The target, the bacterial UPF0102 protein Dacet_2411: MRLLFGKKGEKKAACFLEKQGYAIVEMNYRCKFGEIDIIAEKNGVLIFVEVKTRSTDKFGLGYESVTLSKQQKLFKTAQHYMVENGEMPAQFDVISIDGDTLTHIPNAFSG

The starting design, an 86-residue minibinder: SIDENGNTTYEEDPEFKYFDIISDLKEEYVRTMEEAKKGGNKEELERKAEEIRQEIIKLILSLLKEYSEDPAFVRVLRMLLADALQ

Here is the predicted structure of the unmutated complex.
């Protein structure tokens, strides 16, 4: 058996997106520039999703941001995906999982 | 619910607990296989890991039958099954 899906919460995020009408295009896409947790599509828009999990003891805020360095890697990785698979309108979303609560943050950052 | 910035907050469906159970079994599988690579009791540990892999497969097949009317759950379960069968 190979390892099941890597990061904590990715299975839940994928199931959530399916329930919201997104089509999952690919999970754990990797290339020389980095990796993307989930690639989804809805209404002709390509959605590159970063999945984050939180501890309730982390600053007491229950949320997490994506660093500028990580954003830059995600942009390069997404560009590489689109060179290979075709360009289309795209955005970057975050799914944050905190206990039993899942928060979807559409268009969380831009290049 | 949708907030002022378009963010959606969603309470996990009860069946999402099975993703936690599958994740725990996977961690045990990985831990067992890593221990087997250290050389001690390799054959016994690989047999134990195979039993864990079979438990994961049995659970997924049971869930596919029980939740056959939930297309999103079924789609994710099928992806997990394909990975477990490799």
């Amino acid at each position: 058996m190979r390892l099941l899906f890597g990061k904590k919460g990715e299975k839940k995020a994928a199931c959530f997106l399916e329930k919201q009408g997104y089509a999952i295009v690919e999970m754990n896409y990797r290339c020389k520039f980095g990796e993307i947790d989930i690639i989804a599509e809805k209404n002709g828009v390509l959605i590159f999703v970063e999945v984050k999990t939180r501890s309730t003891d982390k600053f007491g805020l229950g949320y997490e941001s994506v660093t500028l360095s990580k954003q830059q890697k995600l942009f390069k990785t997404a560009q590489h995906y689109m060179v290979e698979n075709g360009e289309m309108p795209a955005q970057f979303d975050v799914i944050s999982i905190d206990g039993d609560t899942l928060t979807h943050i559409p268009n969380a950052f831009s290049g | 619910s949708i907030d002022e910035n378009g963010n959606t907050t969603y309470e996990e469906d009860p069946e999402f607990k099975y993703f936690d159970i599958i994740s725990d079994l996977k961690e045990e599988y990985v831990r067992t296989m890593e221990e087997a690579k250290k050389g001690g009791n390799k054959e016994e540990l690989e047999r134990k890991a195979e039993e864990i892999r079979q438990e994961i497969i049995k659970l997924i097949l049971s869930l596919l039958k029980e939740y056959s009317e939930d297309p999103a759950f079924v789609r994710v379960l099928r992806m997990l099954l394909a990975d477990a069968l490799q």

The site spanned the target's helix around Lys11 to Lys19, its strand around Leu102 to Ile105, and its N-terminal segment, Met1 to Phe5. The binder's second strand paired with the target strand, while its first and third helices lay against the target helix and reached the N-terminus. All structures were computed, and each reported effect rested on a model's assessment of the interface, not on a measurement.

Tyr10Ile changed a residue of the binder's second strand that had rested against target Phe16 and Leu102. I called it a predicted winner over the starting design, and it became the parent. Ile10 kept the Phe16 contact and the backbone hydrogen bond to Leu102, though it no longer packed against Leu102. Binder Thr9 gained a hydrogen bond to target Thr103, and binder Asp20's helix gained a salt bridge from Asp24 to target Lys8. Isoleucine's preference for strands may have steadied the pairing.

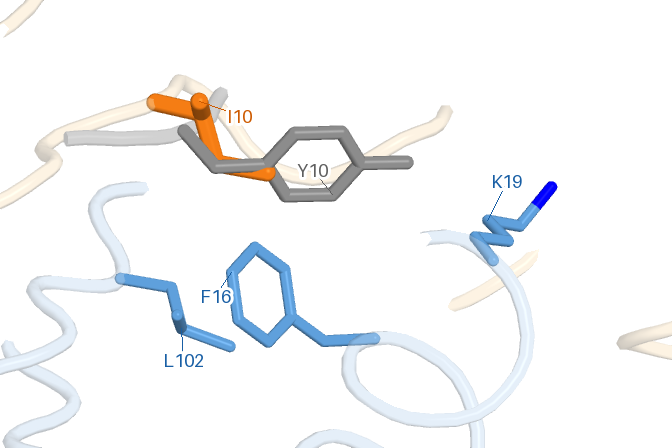
Tyr10Ile, with the old side chain in gray, the new one in orange, and target Phe16, Lys19 and Leu102 in blue. Here and below, any dashes link polar atoms that lie close in one sampled model; the discussion ignores those that don't recur across predictions.

Glu15Lys reversed a charge in the binder's first helix that had formed a salt bridge with target Lys19. Predicted affinity was similar to that of the parent, which was kept. Lys15 found no lasting partner, suggesting that this salt bridge contributed little.

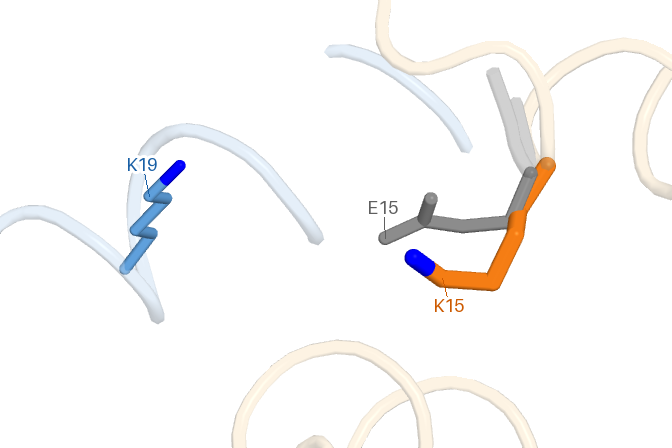
Glu15Lys beside target Lys19.

Phe19Tyr added a hydroxyl to a first-helix ring nestled against target Lys11, Lys12 and Cys15. The result for modelled binding was a large loss relative to the parent. The binder could not be placed reliably, so there were no new contacts to read. The hydroxyl probably lacked either room or a hydrogen-bond partner in this patch.

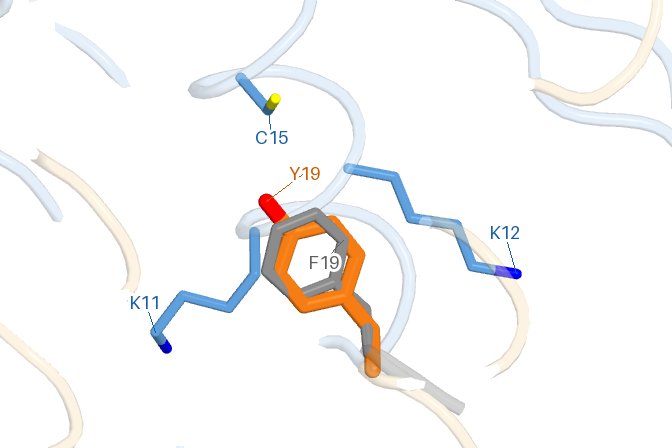
Phe19Tyr with target Lys11, Lys12 and Cys15.

Leu80Ile moved the branch point of a third-helix side chain that had touched target Phe5 and Lys11. Predicted binding improved, and the variant became the parent. Ile80 stayed against Lys11 and met target Leu3 and Leu4 in place of Phe5. Since the two side chains are alike in size and hydrophobicity, shape was the likely difference.

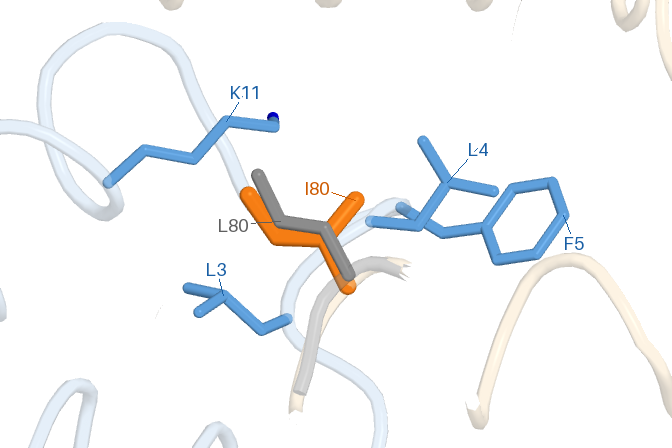
Leu80Ile among target Leu3, Leu4, Phe5 and Lys11.

Asp20Ser + Phe73Leu + Ile80Val altered both of those helices. Binder Asp20 had paired with target Lys12, Phe73 had touched target Cys15, and Ile80 had contacted target Leu3, Leu4 and Lys11. I called the variant a loser for predicted binding, by a wide margin. No dependable arrangement of the complex emerged. Removing a charge while shrinking hydrophobic side chains may have stripped away too much support, but no single substitution could be blamed.

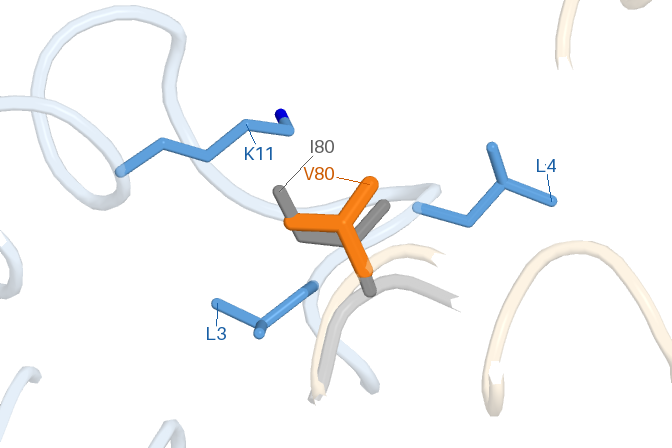
Ile80Val with target Leu3, Leu4 and Lys11.

In Glu11Asn + Asp13Pro + Lys26Glu, the old strand residue Glu11 had grazed target Asp100, loop residue Asp13 had paired with target Lys19, and first-helix Lys26 had lain against target Leu4 and Phe5. Predicted affinity was higher than the parent's, and all three substitutions were carried forward.

Glu26 formed a salt bridge with target Lys11 and touched target Leu3, whereas Asn11 and Pro13 made only glancing contacts. Target Met1 gained packing from Arg53 and Ile56 in the binder's second helix, and its backbone gained a hydrogen bond from binder Tyr29. Swapping a positive charge for a negative one near Lys11 was a plausible cause, although that change was never tested alone.

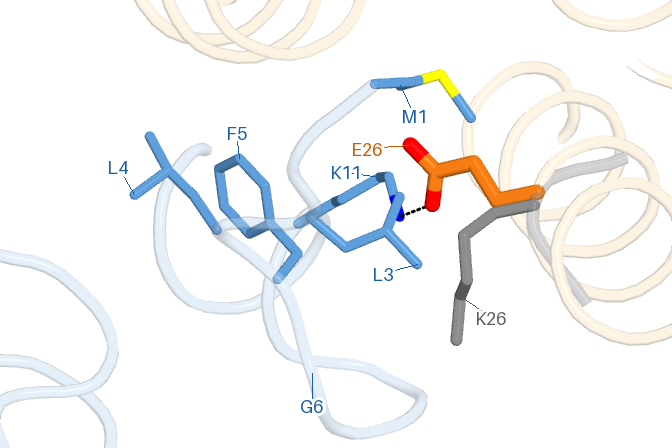
Lys26Glu with target Met1, Leu3, Leu4, Phe5, Gly6 and Lys11.

Val30Ala + Pro71Ala + Ala84Val involved first-helix Val30, which had touched target Leu3, and two third-helix residues: Pro71, without a lasting contact, and Ala84, against target Met1. Modelled binding came out at parity, so the parent stayed. Ala30 only brushed Leu3, Val84 remained on Met1, and binder Asp83 gained a salt bridge with target Arg2. Small gains and losses may have cancelled.

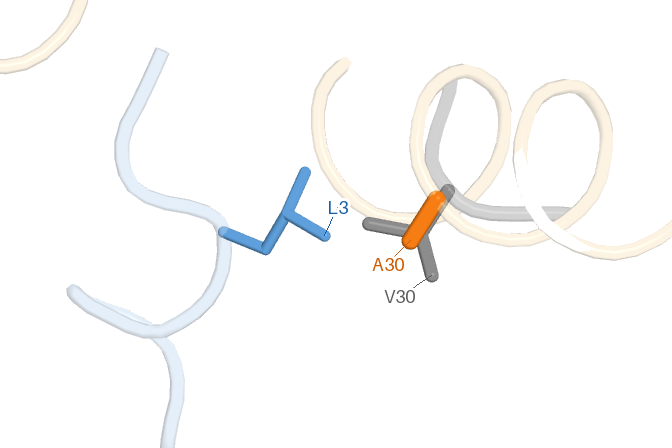
Val30Ala beside target Leu3.

Asp20Trp put a large aromatic group in the first helix, where the acid had formed a salt bridge with target Lys12. Binding was predicted to be reduced, and the variant was set aside. Trp20 spread over target Lys8, Gly9 and Lys12, while some contacts with target Met1 and Arg2 disappeared. The added packing apparently could not replace a complementary charge on this lysine-rich surface.

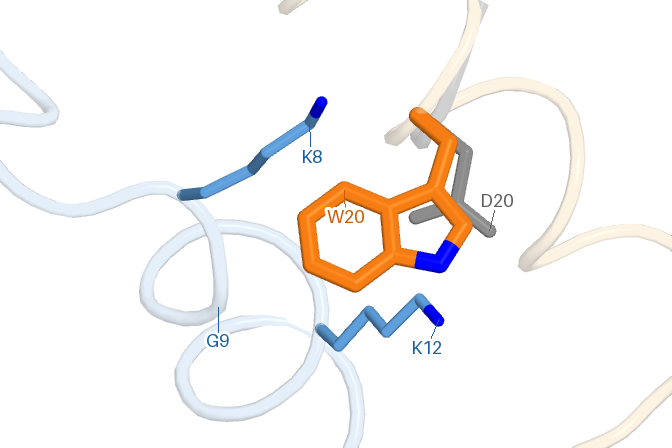
Asp20Trp with target Lys8, Gly9 and Lys12.

Ile80Arg introduced a long, charged side chain where isoleucine, in the current parent, sat against target Phe5 and Lys11. I judged it a heavy loser for predicted binding. Arg80 instead formed a salt bridge with target Glu18. Binder Glu12 lost its hold on target Lys12, and binder Phe16 left target Cys15. A positive charge probably fitted poorly between a phenyl ring and a lysine, forcing the interface to rearrange.

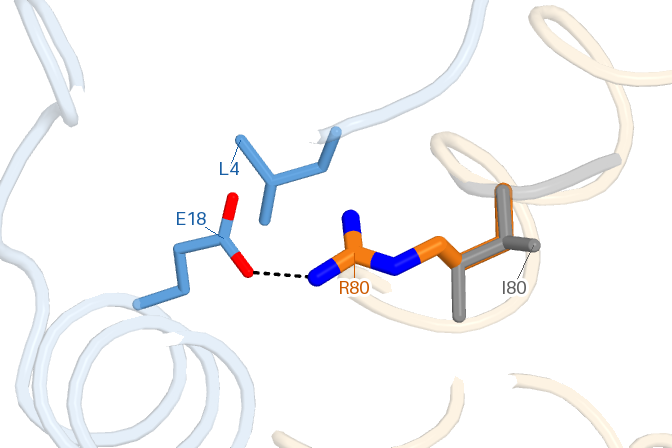
Ile80Arg with target Leu4 and Glu18, the old binder superimposed on the new pose.

Asn11Glu + Arg47Lys + Ala84Val restored glutamate at a strand position that had skimmed target Asp100 and Thr101. Binder Arg47, in the second helix, had no regular partner on the target, and Ala84 had touched target Met1. Expected affinity was similar, and the parent was retained. Glu11 remained marginal, Lys47 stayed uninvolved, and Val84 still met Met1. This hinted that Asn11 had not been essential to the earlier gain.

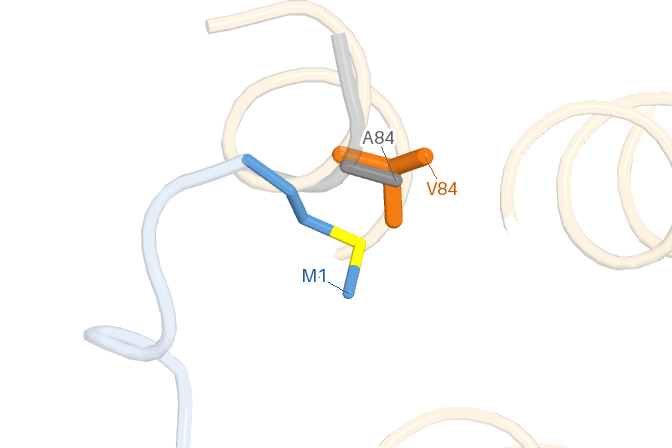
Ala84Val beside target Met1.

Gln86Tyr replaced the binder's last residue, which had made only faint contact with target Met1 and Arg2. Computed binding was on a par with the parent's, and the substitution was not kept. Tyr86 leaned on Arg2, while binder Tyr29 lost its hydrogen bond to the Met1 backbone. Extra packing between chain ends, which are often mobile, seemed to be worth little.

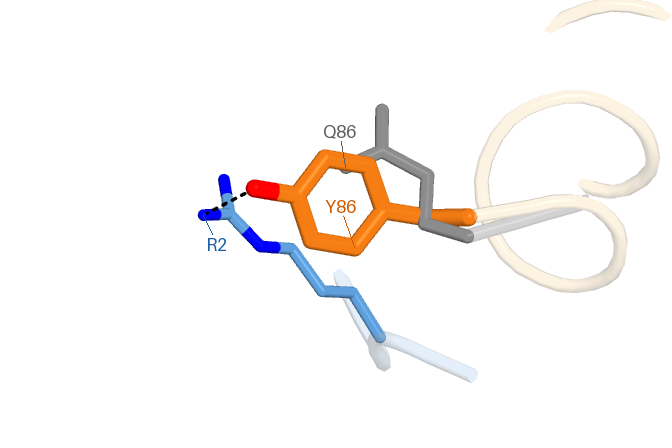
Gln86Tyr next to target Arg2.

Thr9Lys + Ile10Val + Ala84Val mainly concerned the pairing strand. Binder Thr9 had hydrogen-bonded to target Thr103, Ile10 had touched target Phe16 and paired with the Leu102 backbone, and Ala84 had met target Met1. Predicted binding was essentially unchanged, as was the choice of parent. Lys9 lay against target Thr101, and both valines preserved their predecessors' contacts. The strand probably relied more on backbone pairing and a suitable residue at position 10 than on the Thr9 hydrogen bond.

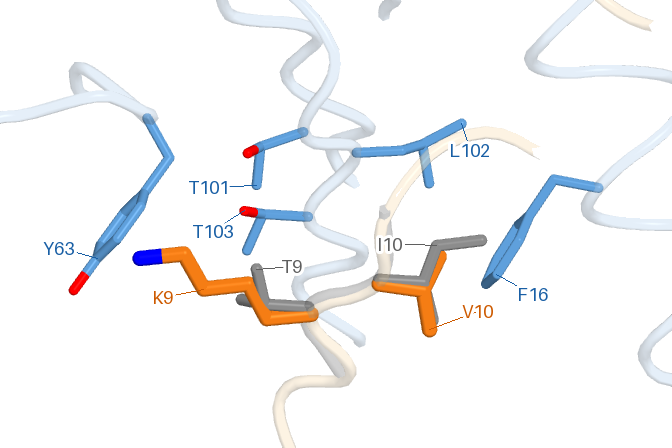
Ile10Val and Thr9Lys with target Phe16, Tyr63, Thr101, Leu102 and Thr103.

Asp83Thr changed a third-helix residue that had packed against target Arg2 and Leu4 and hydrogen-bonded to their backbones. I called it neutral for predicted binding, and the parent stood. Thr83 kept only the Leu4 packing, while binder Ser23 gained a hydrogen bond to the backbone of target Lys8. The target's N-terminal segment appeared able to accept different sets of contacts.

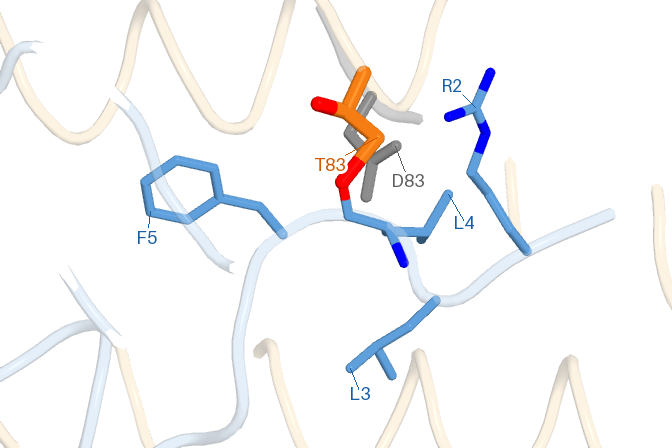
Asp83Thr with target Arg2, Leu3, Leu4 and Phe5.

Phe16Met + Ile22Lys + Arg75Lys altered residues facing the target helix. Binder Phe16 had covered target Lys12, Cys15 and Lys19, Ile22 had just reached target Lys11, and Arg75 had formed a salt bridge with target Glu18. Predicted affinity was far lower than the parent's. Met16 touched target Lys12, Cys15 and Phe16, and Lys75 kept the salt bridge, but Lys22 brought a positive charge close to target Lys11, which lost its hydrogen bond with binder Ser23. Repulsion was a reasonable suspect, though the missing aromatic ring could also have mattered.

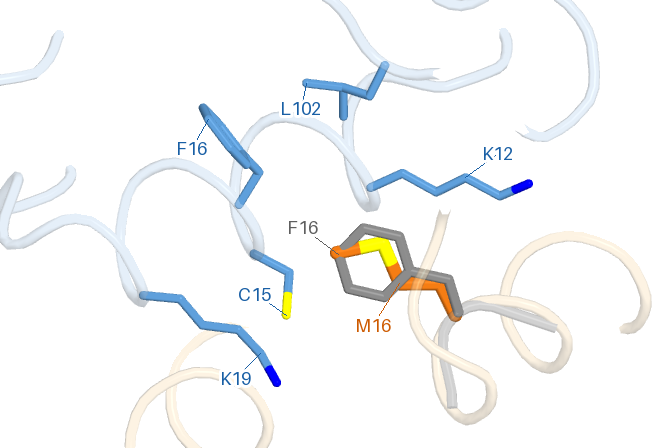
Binder Phe16Met with target Lys12, Cys15, Phe16, Lys19 and Leu102.

In Thr8Ser + Glu15Arg + Ala72Leu, the old strand residue Thr8 had touched target Phe16 and paired with the backbone of target His104. Binder Glu15 had bridged to target Lys19, and third-helix Ala72 had sat against target Glu18 and Lys19. The modelled result was a large loss of binding.

Ser8 kept only the backbone bond, Arg15 had no stable partner, and Leu72 retained alanine's neighbours. Nearby, binder Asp70 lost its salt bridge to Lys19 and binder Phe73 left target Cys15. Because lysine had been tolerated at binder position 15, crowding by Leu72 or lost packing at position 8 seemed likelier causes, though neither was isolated.

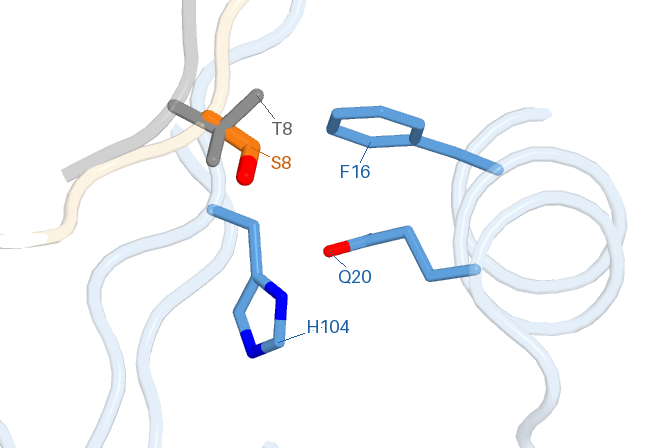
Thr8Ser with target Phe16, Gln20 and His104.

Phe16Trp enlarged the first-helix ring that had lain over target Lys12, Cys15 and Lys19. Binding appeared unchanged in the prediction, and the parent was kept. Trp16 contacted target Lys12, Cys15 and Phe16, and binder Glu15 lost its salt bridge to Lys19. There seemed to be room for a larger aromatic group, but no net benefit from it.

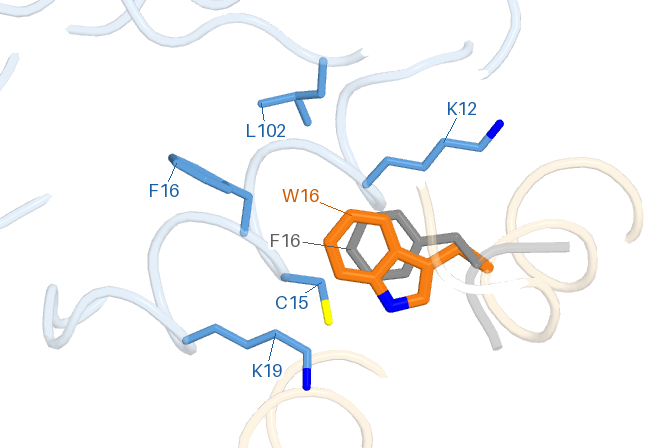
Binder Phe16Trp with target Lys12, Cys15, Phe16, Lys19 and Leu102.

Glu12Leu + Tyr29Leu + Ala84Val replaced a loop residue that had bridged to target Lys12 and bonded to the backbone of target Asp100, along with two helix residues touching target Met1. I rated it neutral for predicted binding, and it was not carried forward. Leu12 lost the salt bridge but kept the backbone bond and reached target Leu102. Leu29 stayed on Met1, joined by binder Met33, while binder Arg53, Ile56 and Val84 fell out of contact. New hydrophobic packing may have offset the losses.

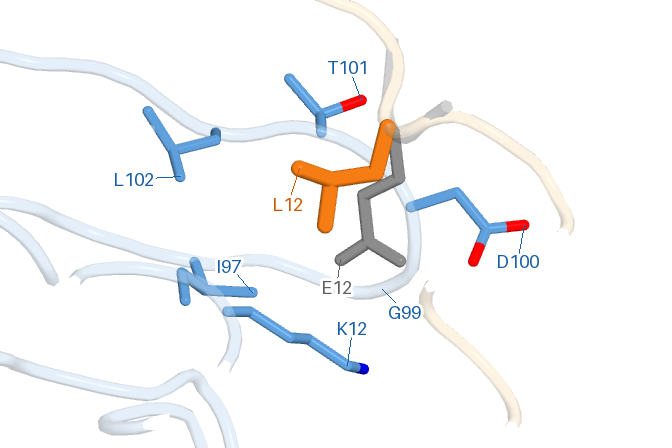
Glu12Leu with target Lys12, Ile97, Gly99, Asp100, Thr101 and Leu102.

The best design overall carried Tyr10Ile + Glu11Asn + Asp13Pro + Lys26Glu + Leu80Ile. It was predicted to bind far better than the starting design, and its interface was modelled with confidence.

Its sequence: SIDENGNTTINEPPEFKYFDIISDLEEEYVRTMEEAKKGGNKEELERKAEEIRQEIIKLILSLLKEYSEDPAFVRVLRMILADALQ

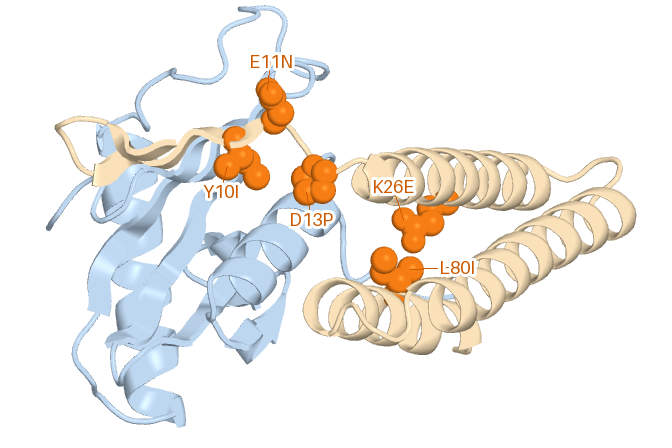
The whole final complex, with the target in pale blue, the binder in pale orange, and side chains that differ from the start as orange spheres.

Taken together, the predictions favored closely fitted hydrophobic side chains against the target helix and neighbouring Phe5. The clearest preferences on the binder were phenylalanine over tyrosine at position 19, and isoleucine over leucine or, above all, arginine at 80. Position 16 accepted phenylalanine or tryptophan. Binder Ala72, Phe73, Val76 and Met79 completed this face, although none was tested alone. Along the target strand, the favored design paired its backbone through positions 8, 10 and 12, with a beta-branched hydrophobic residue at 10.

Around target Lys11 and Lys12, the predictions favored acidic partners: aspartate at binder position 20 and, less certainly, glutamate at 26. The salt bridges from binder positions 12 and 15 appeared replaceable, and positions 29, 30, 83, 84 and 86 tolerated the substitutions tried. The changes to avoid were a hydroxyl on the ring at 19, a bulky aromatic in place of the acid at 20, and arginine at 80. Combined variants also cautioned against a positive charge at 22, extra bulk at 72, and smaller side chains at 8, 73 and 80.